Biochemist: How does a small helical binder cover greasy side chains while satisfying the polar groups scattered among them? That is the problem at this site on a bacterial membrane-bound, FAD-containing D-sorbitol dehydrogenase.

The target sequence is: MQGRTDRFLSLSAVLTGFTRAELLCAGVVDEYLRTLDAILPAGLVDELLAACEQLPQGVDLESAFTAQILDDPRMGPVARNLVLLWYCGTWTALPDAWRAAYGASPLDTNHVVSAVAYQAGLQWVAAGAHPAGAQQQGFGAWAMAPERSDP

The 67-residue starting binder is: MDERRKILVESFPSVVDAYSKSLSAEELETYYENIEEGFKDDKDPEIKKGVKSLKSLVDEFVKKEKN

The two are predicted to dock like this:
């Protein structure tokens, strides 16, 4: 019944503390899922989705998520990177020990995923700030979009 | 939850490194100013330390761009 994108939204809601609707409205859900599939070893995203879905519901969810996912040596670093992806629009290189154990992708580098991802970052909402670049001429040119957004 | 904010402030070195590859020095200074403004009333010592650390990271990048 639930498609992979819907499952990713559910995981992301637990990770970020934002609602599924808020995350969907950010407009980057499909891009982020593609980013994960391009960087991470095959099957890891699906394992993370499944692990999240097996967590208890209700008052125990947050503590179980921490104990079973965030503190896990394989899934934890990925989950932390997902928080940063949503909040900052960035992918952060996984720890050296993680890459040695599970594989290094050439794409596993510190980088901004896209201009849209940067602008949609949840950090602005969490900090009570305005979206980046909304208040300034010149500075907004980068934050808005490139004048040539070639695929 | 405080865990997400903690992850963010602990990650500023990596986030600034990523941003330095895509943003100008001027844009990164604006990023710092927006973050500082958004967190200015936060009393949590870890947040205050993280935002101060962010300023140092941005200032280092700005100095490198001038050279």
């Amino acid at each position: 019944m639930q498609g992979r994108t819907d499952r990713f939204l559910s995981l992301s809601a637990v990770l970020t503390g934002f609602t599924r609707a808020e995350l969907l409205c950010a407009g980057v859900v499909d891009e982020y899922l593609r980013t994960l599939d391009a960087i991470l070893p095959a099957g890891l995203v699906d394992e993370l989705l499944a692990a999240c879905e097996q967590l208890p519901q209700g008052v125990d969810l947050e503590s179980a998520f921490t104990a079973q996912i965030l503190d896990d040596p394989r899934m934890g670093p990925v989950a932390r990177n997902l928080v940063l992806l949503w909040y900052c629009g960035t992918w952060t290189a996984l720890p050296d020990a993680w890459r040695a154990a599970y594989g290094a992708s050439p794409l596993d580098t510190n980088h901004v995923v896209s201009a849209v991802a940067y602008q949609a970052g949840l950090q602005w909402v969490a900090a009570g700030a305005h979206p980046a670049g909304a208040q300034q001429q010149g500075f907004g040119a980068w934050a808005m979009a490139p004048e040539r957004s070639d695929p | 939850m405080d865990e997400r904010r903690k992850i963010l402030v602990e990650s500023f070195p990596s986030v600034v490194d990523a941003y330095s590859k895509s943003l100008s020095a001027e844009e990164l200074e604006t990023y710092y100013e927006n973050i500082e403004e958004g967190f200015k009333d936060d009393k949590d010592p870890e947040i205050k330390k993280g935002v101060k650390s962010l300023k140092s990271l941005v200032d280092e990048f700005v100095k490198k761009e001038k050279n």

Structural biologist: The binder lays its first helix along the site, from target Leu15 past Leu84 to Val112, while its second helix meets target Gln123 and Trp124. Every structure and binding verdict here comes from computation, not experiment.

Biochemist: Is the binder with the mutation p.Ile35Gln predicted to bind less well than the start?

Structural biologist: No, better binding is predicted. In the second helix, Ile35 only rests against target Gln123, whereas glutamine hydrogen-bonds to it, plausibly a better match for an amide. The pose shifts too: binder Asn34 gains a bond to that residue's backbone, while binder Tyr31 loses its own bond to Gln123. This becomes the running best.

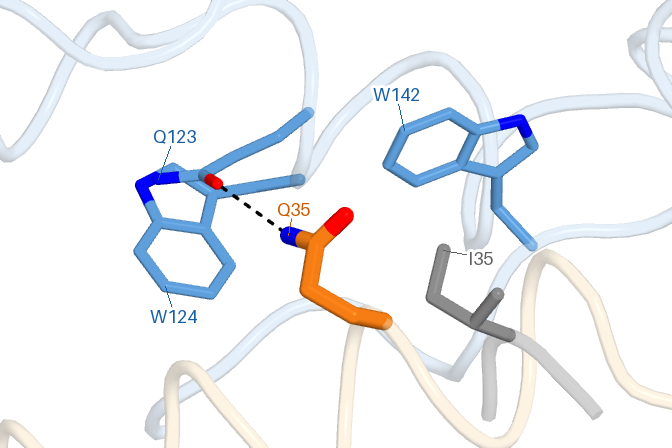
Binder p.Ile35Gln is shown with the old side chain gray, the new one orange, and target Gln123, Trp124 and Trp142 blue. Here and below, any dashes link polar atoms that lie close in one sampled model; the text counts only contacts that most of the models share.

Biochemist: My colleague expects p.Arg4Ile/p.Val15Ile to bind more poorly than the running best. Is that the prediction?

Structural biologist: Yes, it is predicted to bind far more poorly. In the first helix, Arg4 hydrogen-bonds to the backbone of target Val14, Leu15 and Thr16 and forms a salt bridge with target Glu62. Isoleucine can do neither. Binder position 15 trades target Cys88 for Phe139 as the pose moves. This trial cannot apportion the blame.

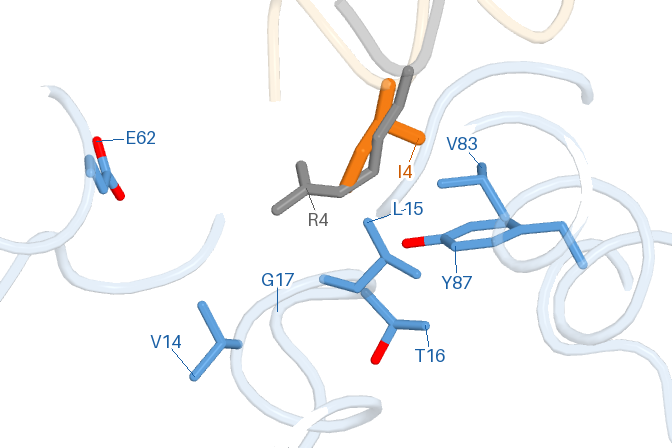
Binder p.Arg4Ile appears with target Val14, Leu15, Thr16 and Glu62.

Biochemist: Is it correct to say that p.Gln35Ala outperforms the running best?

Structural biologist: No, it underperforms in the prediction. Alanine cannot hydrogen-bond to target Gln123 and finds no lasting contact, which supports a role for the glutamine's amide.

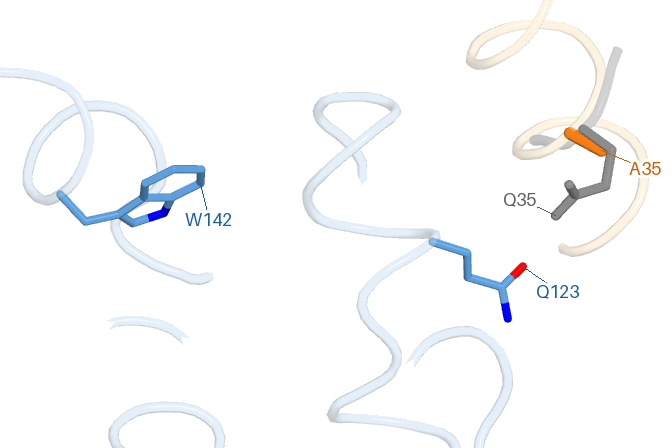
Binder p.Gln35Ala appears with target Gln123 and Trp142.

Biochemist: Would p.Ser11Asp/p.Lys21Met strengthen the binder's predicted grip?

Structural biologist: No, the modelled grip weakens. Both sit in the first helix. Asp11 still touches target Leu84, putting a charge against hydrocarbon, and Met21 loses lysine's hydrogen bond to the backbone of target Asn110. Either could be costly.

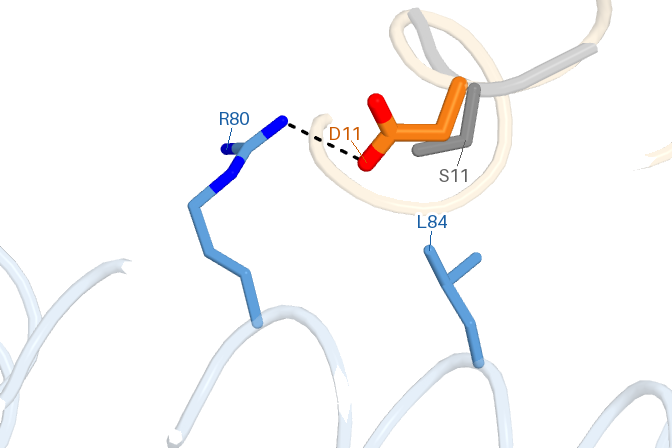
Binder p.Ser11Asp appears with target Arg80 and Leu84.

Biochemist: Is weaker binding predicted for p.Arg4Ile alone?

Structural biologist: No, comparable binding is predicted. Arginine's polar bonds go, but the binder shifts and isoleucine settles against target Thr16 and Tyr87, which may compensate. The running best keeps Arg4.

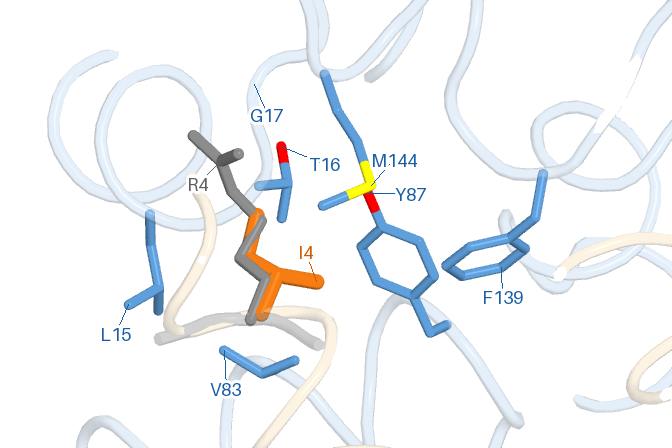
Binder p.Arg4Ile appears with target Leu15, Thr16 and Tyr87.

Biochemist: Is my colleague right that p.Ser22Thr/p.Thr30Gly is expected to bind more poorly?

Structural biologist: Yes, by a large predicted margin. Ser22, ending the first helix, touches target Val112, and Thr30, in the second, touches target Trp124. Neither replacement holds a contact, and the pose changes. Glycine may also loosen the helix, though its effect is not isolated.

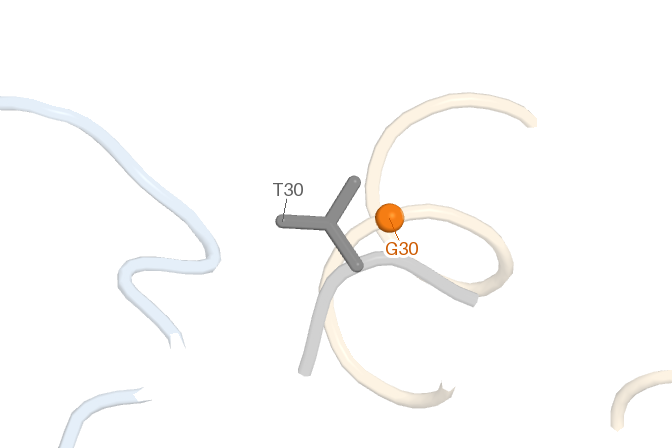
Binder p.Thr30Gly is shown with the old binder laid onto the new pose.

Biochemist: Is it correct that p.Ser22Tyr outperforms the running best?

Structural biologist: No, it is computed to underperform. The ring keeps target Val112 and reaches Ala115 and Tyr118, but the binder moves, and its Asn34 loses the bond to the backbone of target Gln123. Local gains may be paid for elsewhere.

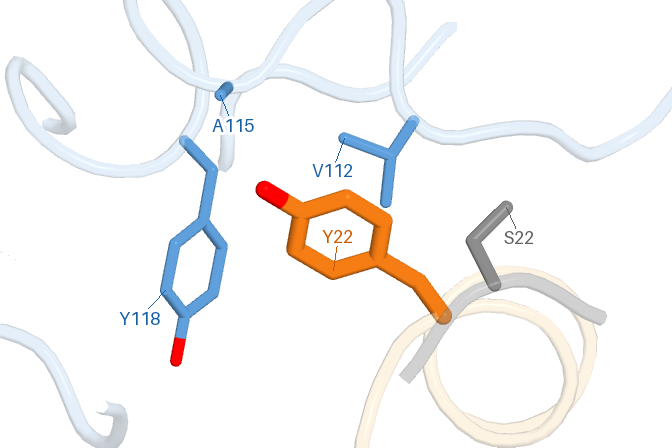
Binder p.Ser22Tyr appears with target Val112, Ala115 and Tyr118.

Biochemist: Would p.Arg5Lys/p.Thr30Glu tighten the modelled grip?

Structural biologist: No, the predicted grip is far weaker. First-helix position 5 loses target Gly138, and position 30 loses target Trp124. In the shifted pose, binder Tyr19 also stops nestling against target Cys88. Neither mutation can be singled out.

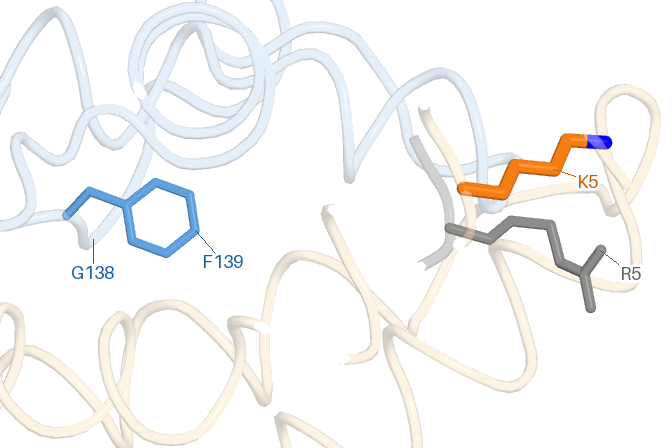
Binder p.Arg5Lys appears with target Gly138 and Phe139.

Biochemist: Would p.Lys21Thr/p.Glu33Met be expected to bind less well?

Structural biologist: Yes, much weaker binding is expected. Thr21 loses the bond to the backbone of target Asn110, while second-helix position 33 has no stable target contact before or after. The pose shifts and binder Arg4 loses its salt bridge. Losing Lys21 is a suspect again, but again it has company.

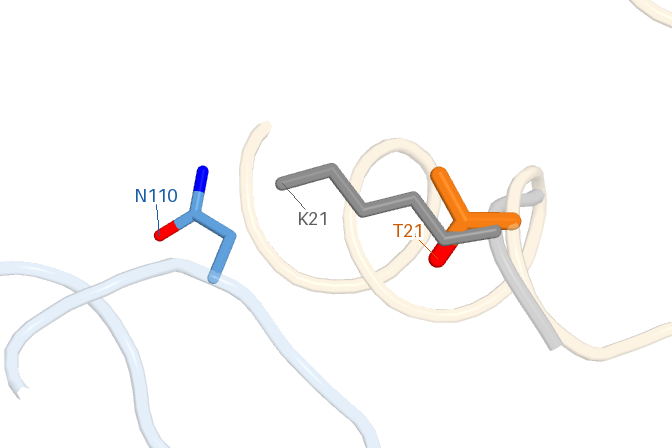
Binder p.Lys21Thr appears with target Asn110.

Biochemist: My colleague expects p.Thr30Glu/p.Gly38Ile to bind more poorly. What is your opinion?

Structural biologist: It is predicted to bind more strongly. Gly38, in the second helix, only grazes the target, whereas isoleucine lies against target Gln123, Ala126 and Ala127, plausibly covering exposed nonpolar surface. Glu30 keeps the contact with target Trp124, and binder Glu37 now meets target Ala127. Ile38 is the tempting explanation, but it is not tested alone. Both mutations join Gln35 in the running best.

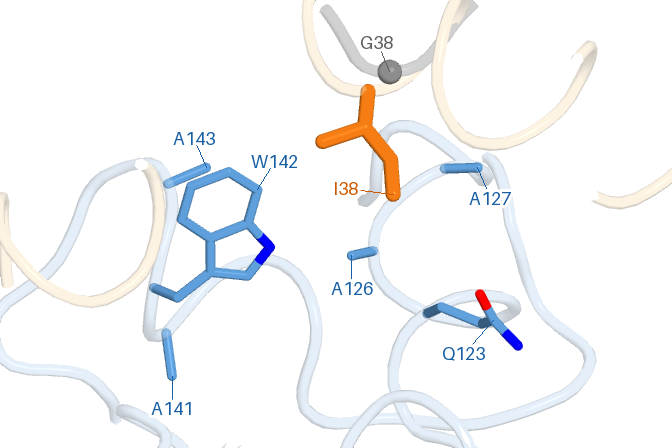
Binder p.Gly38Ile appears with target Gln123, Ala126 and Ala127.

Biochemist: Is it fair to say that p.Glu3Ile/p.Leu23Ile outperforms this running best?

Structural biologist: No, predicted performance is on par. First-helix position 3 keeps touching target Leu70 but loses its salt bridge to target Arg80, and loop position 23 still meets target Tyr118. The pair seems tolerated but is not carried forward.

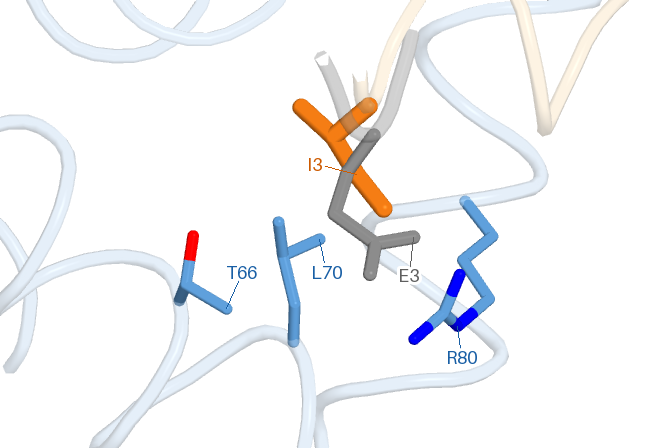
Binder p.Glu3Ile appears with target Thr66, Leu70 and Arg80.

Biochemist: Would p.Arg4Ile strengthen the predicted grip on this background?

Structural biologist: No, the computed grip is far weaker. The binder can no longer be placed reliably, so I cannot describe what replaces arginine's backbone bonds and salt bridge. The same mutation is neutral on the earlier background, so its cost apparently depends on the rest of the binder. The contacts do not say why.

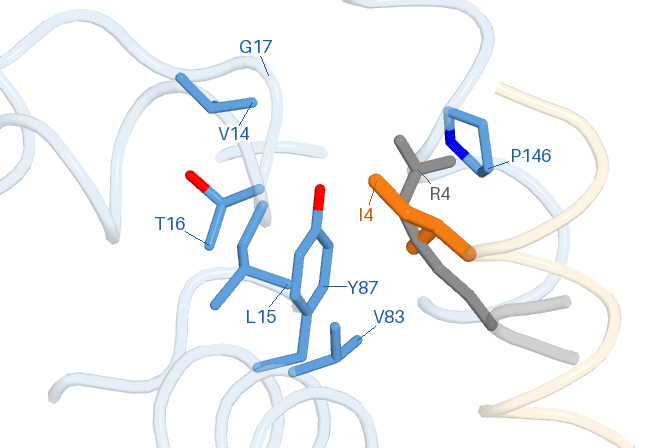
Binder p.Arg4Ile appears with target Val14, Leu15, Thr16 and Tyr87.

Biochemist: Is weaker binding predicted for p.Ser22Tyr in this setting?

Structural biologist: Yes, weaker binding is predicted. Tyrosine adds target Tyr118 to serine's contact with Val112, while distant binder Met1 leaves target Glu62. That hardly explains the drop, but the larger ring now loses on both backgrounds.

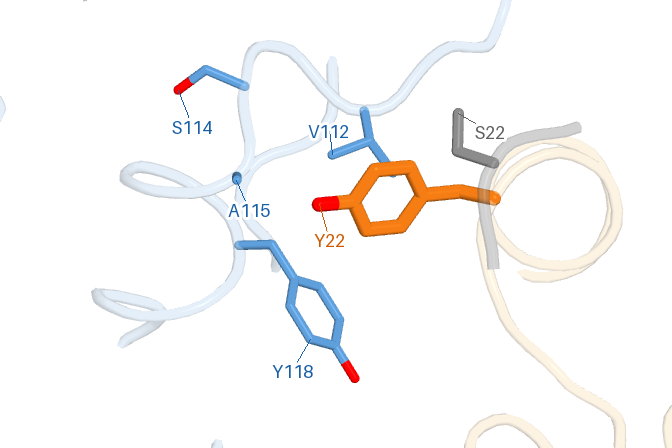
Binder p.Ser22Tyr appears with target Val112, Ser114, Ala115 and Tyr118.

Biochemist: Is p.Asp17Asn expected to bind more poorly, as my colleague thinks?

Structural biologist: No, predicted binding is comparable. Either side chain hydrogen-bonds from the first helix to target Asn110, suggesting that the charge is dispensable. Asp17 stays.

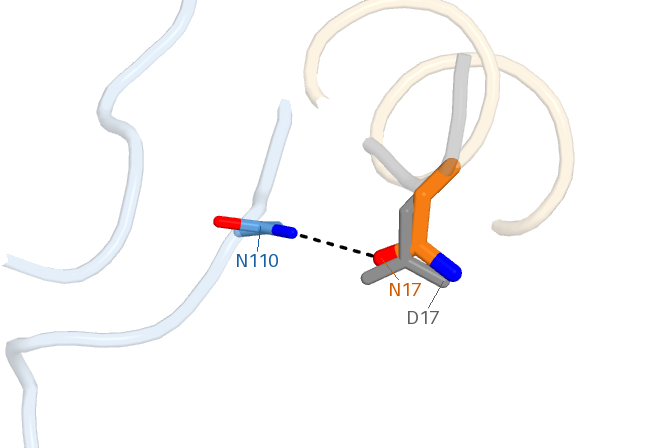
Binder p.Asp17Asn appears with target Asn110.

Biochemist: Is it correct that p.Ser11Thr/p.Tyr19Phe outperforms the running best?

Structural biologist: No, it is predicted to fall far short. Thr11 still touches target Leu84. First-helix Tyr19 hydrogen-bonds to target Gln123 and the backbone of target Cys88; phenylalanine, lacking the hydroxyl, loses those bonds while staying against target Val112 and Tyr118. I suspect the hydroxyl, although Thr11 may contribute.

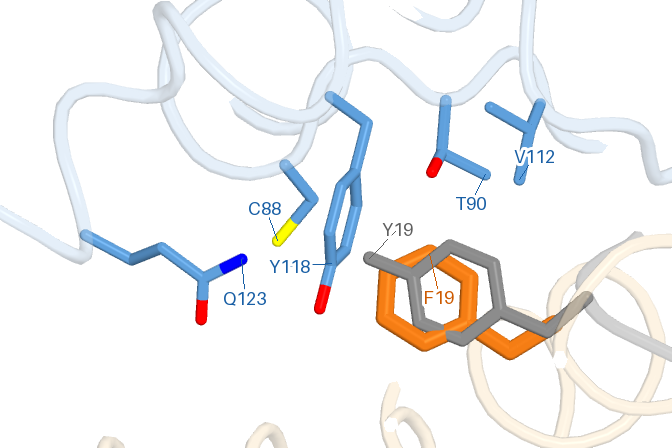
Binder p.Tyr19Phe appears with target Cys88, Thr90, Val112, Tyr118 and Gln123.

Biochemist: Would p.Ser22Tyr/p.Tyr31Phe strengthen the predicted hold on the target?

Structural biologist: No, the modelled hold weakens greatly. Tyr22 spreads over target Val112, Ala115 and Tyr118, and second-helix Phe31 touches target Gln123 just as tyrosine does. The pose moves, and binder Asn34 loses its bond to the target backbone. The drop exceeds that for Tyr22 alone, so Phe31 probably adds a cost in this pairing.

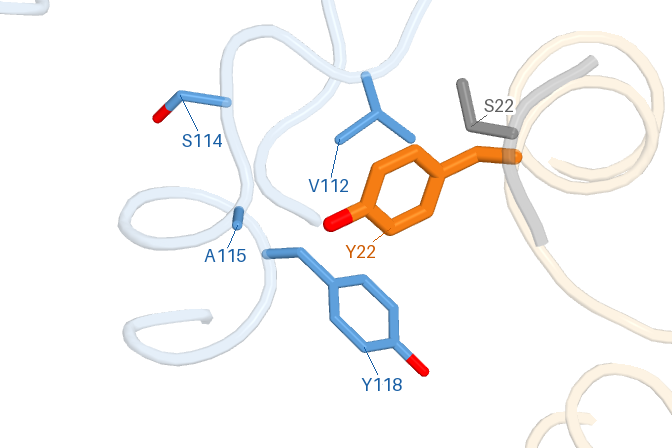
Binder p.Ser22Tyr appears with target Val112, Ser114, Ala115 and Tyr118.

Biochemist: Would p.Val15Ile be predicted to bind less well?

Structural biologist: No, similar binding is expected. Isoleucine keeps target Cys88 and adds Thr90, but binder Ala18 and Tyr19 give up packing in that same patch. It looks like an even exchange, and Val15 stays.

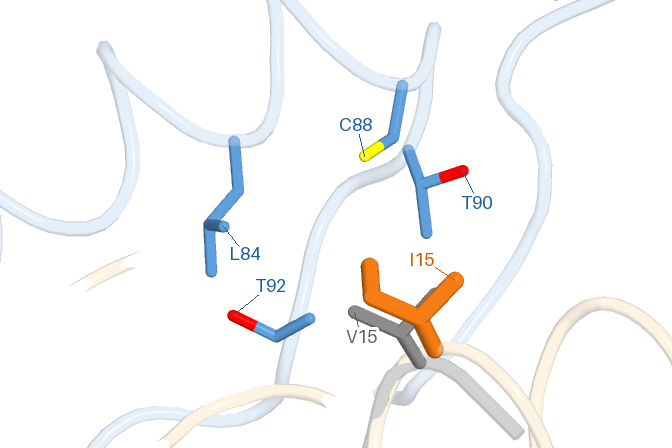
Binder p.Val15Ile appears with target Leu84, Cys88, Thr90 and Thr92.

Biochemist: My colleague expects p.Ala18Leu/p.Tyr19Val to bind more poorly. Do you agree?

Structural biologist: Yes, the predicted loss is large. In the first helix, Leu18 reaches only alanine's existing partners, target Thr90, Asn110 and His111. Val19 retains just target Tyr118 and loses tyrosine's hydrogen bonds, and binder Asp17 and Lys21 lose theirs to target Asn110. This again points to Tyr19, though leucine's bulk may share the blame.

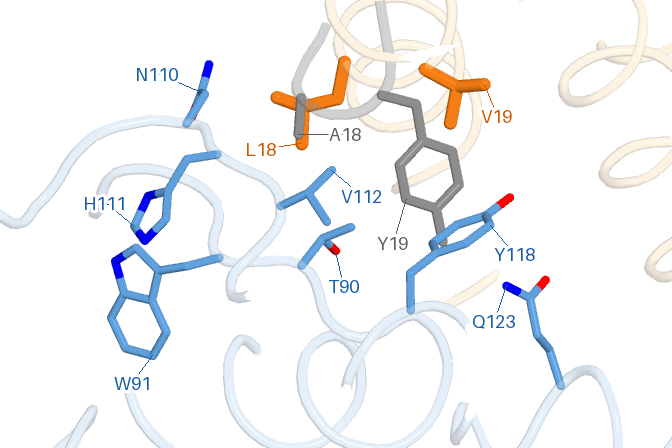
Binder p.Ala18Leu/p.Tyr19Val appears with target Thr90, Asn110, His111, Tyr118 and Gln123.

Biochemist: Which design comes out best overall?

Structural biologist: The one carrying p.Thr30Glu/p.Ile35Gln/p.Gly38Ile. It is predicted to bind far better than the start, with a confidently modelled interface.

Its sequence is: MDERRKILVESFPSVVDAYSKSLSAEELEEYYENQEEIFKDDKDPEIKKGVKSLKSLVDEFVKKEKN

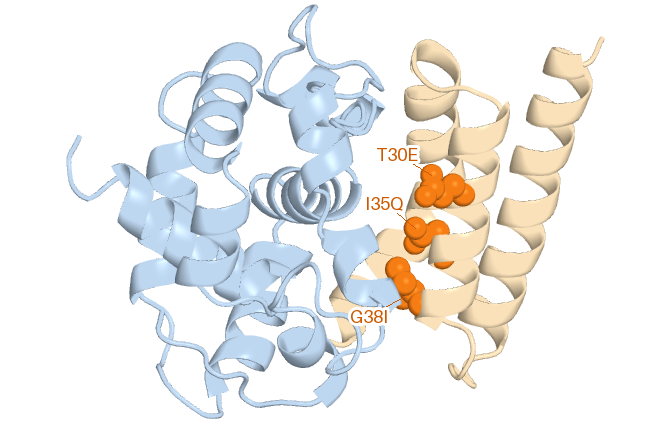
The whole final complex shows the target pale blue, the binder pale orange, and side chains that differ from the start as orange spheres.

Biochemist: What does this target want from a binder?

Structural biologist: The predictions favor hydrogen bonds set within nonpolar packing. On the binder's first helix, that means Arg4 for the backbone around target Leu15 and the charge of target Glu62, and Tyr19, whose ring packs while its hydroxyl links target Cys88 and Gln123. Target Asn110 is served by binder Lys21 and by either aspartate or asparagine at position 17. The case for Tyr19 and Lys21 rests on paired mutations.

On the second helix, they favor an amide at position 35 for target Gln123, and Ile38 against target Ala126 and Ala127 together with Glu30 beside target Trp124. Isoleucine is tolerated without gain at binder position 15, and at 3 and 23 together.

They favor keeping the small serine at binder position 22, and avoiding tyrosine there, alanine at 35, and replacements that strip the hydrogen-bonding groups from 4, 19 or 21. Even where such a loss looks harmless on one background, as at position 4, it can be costly on the next.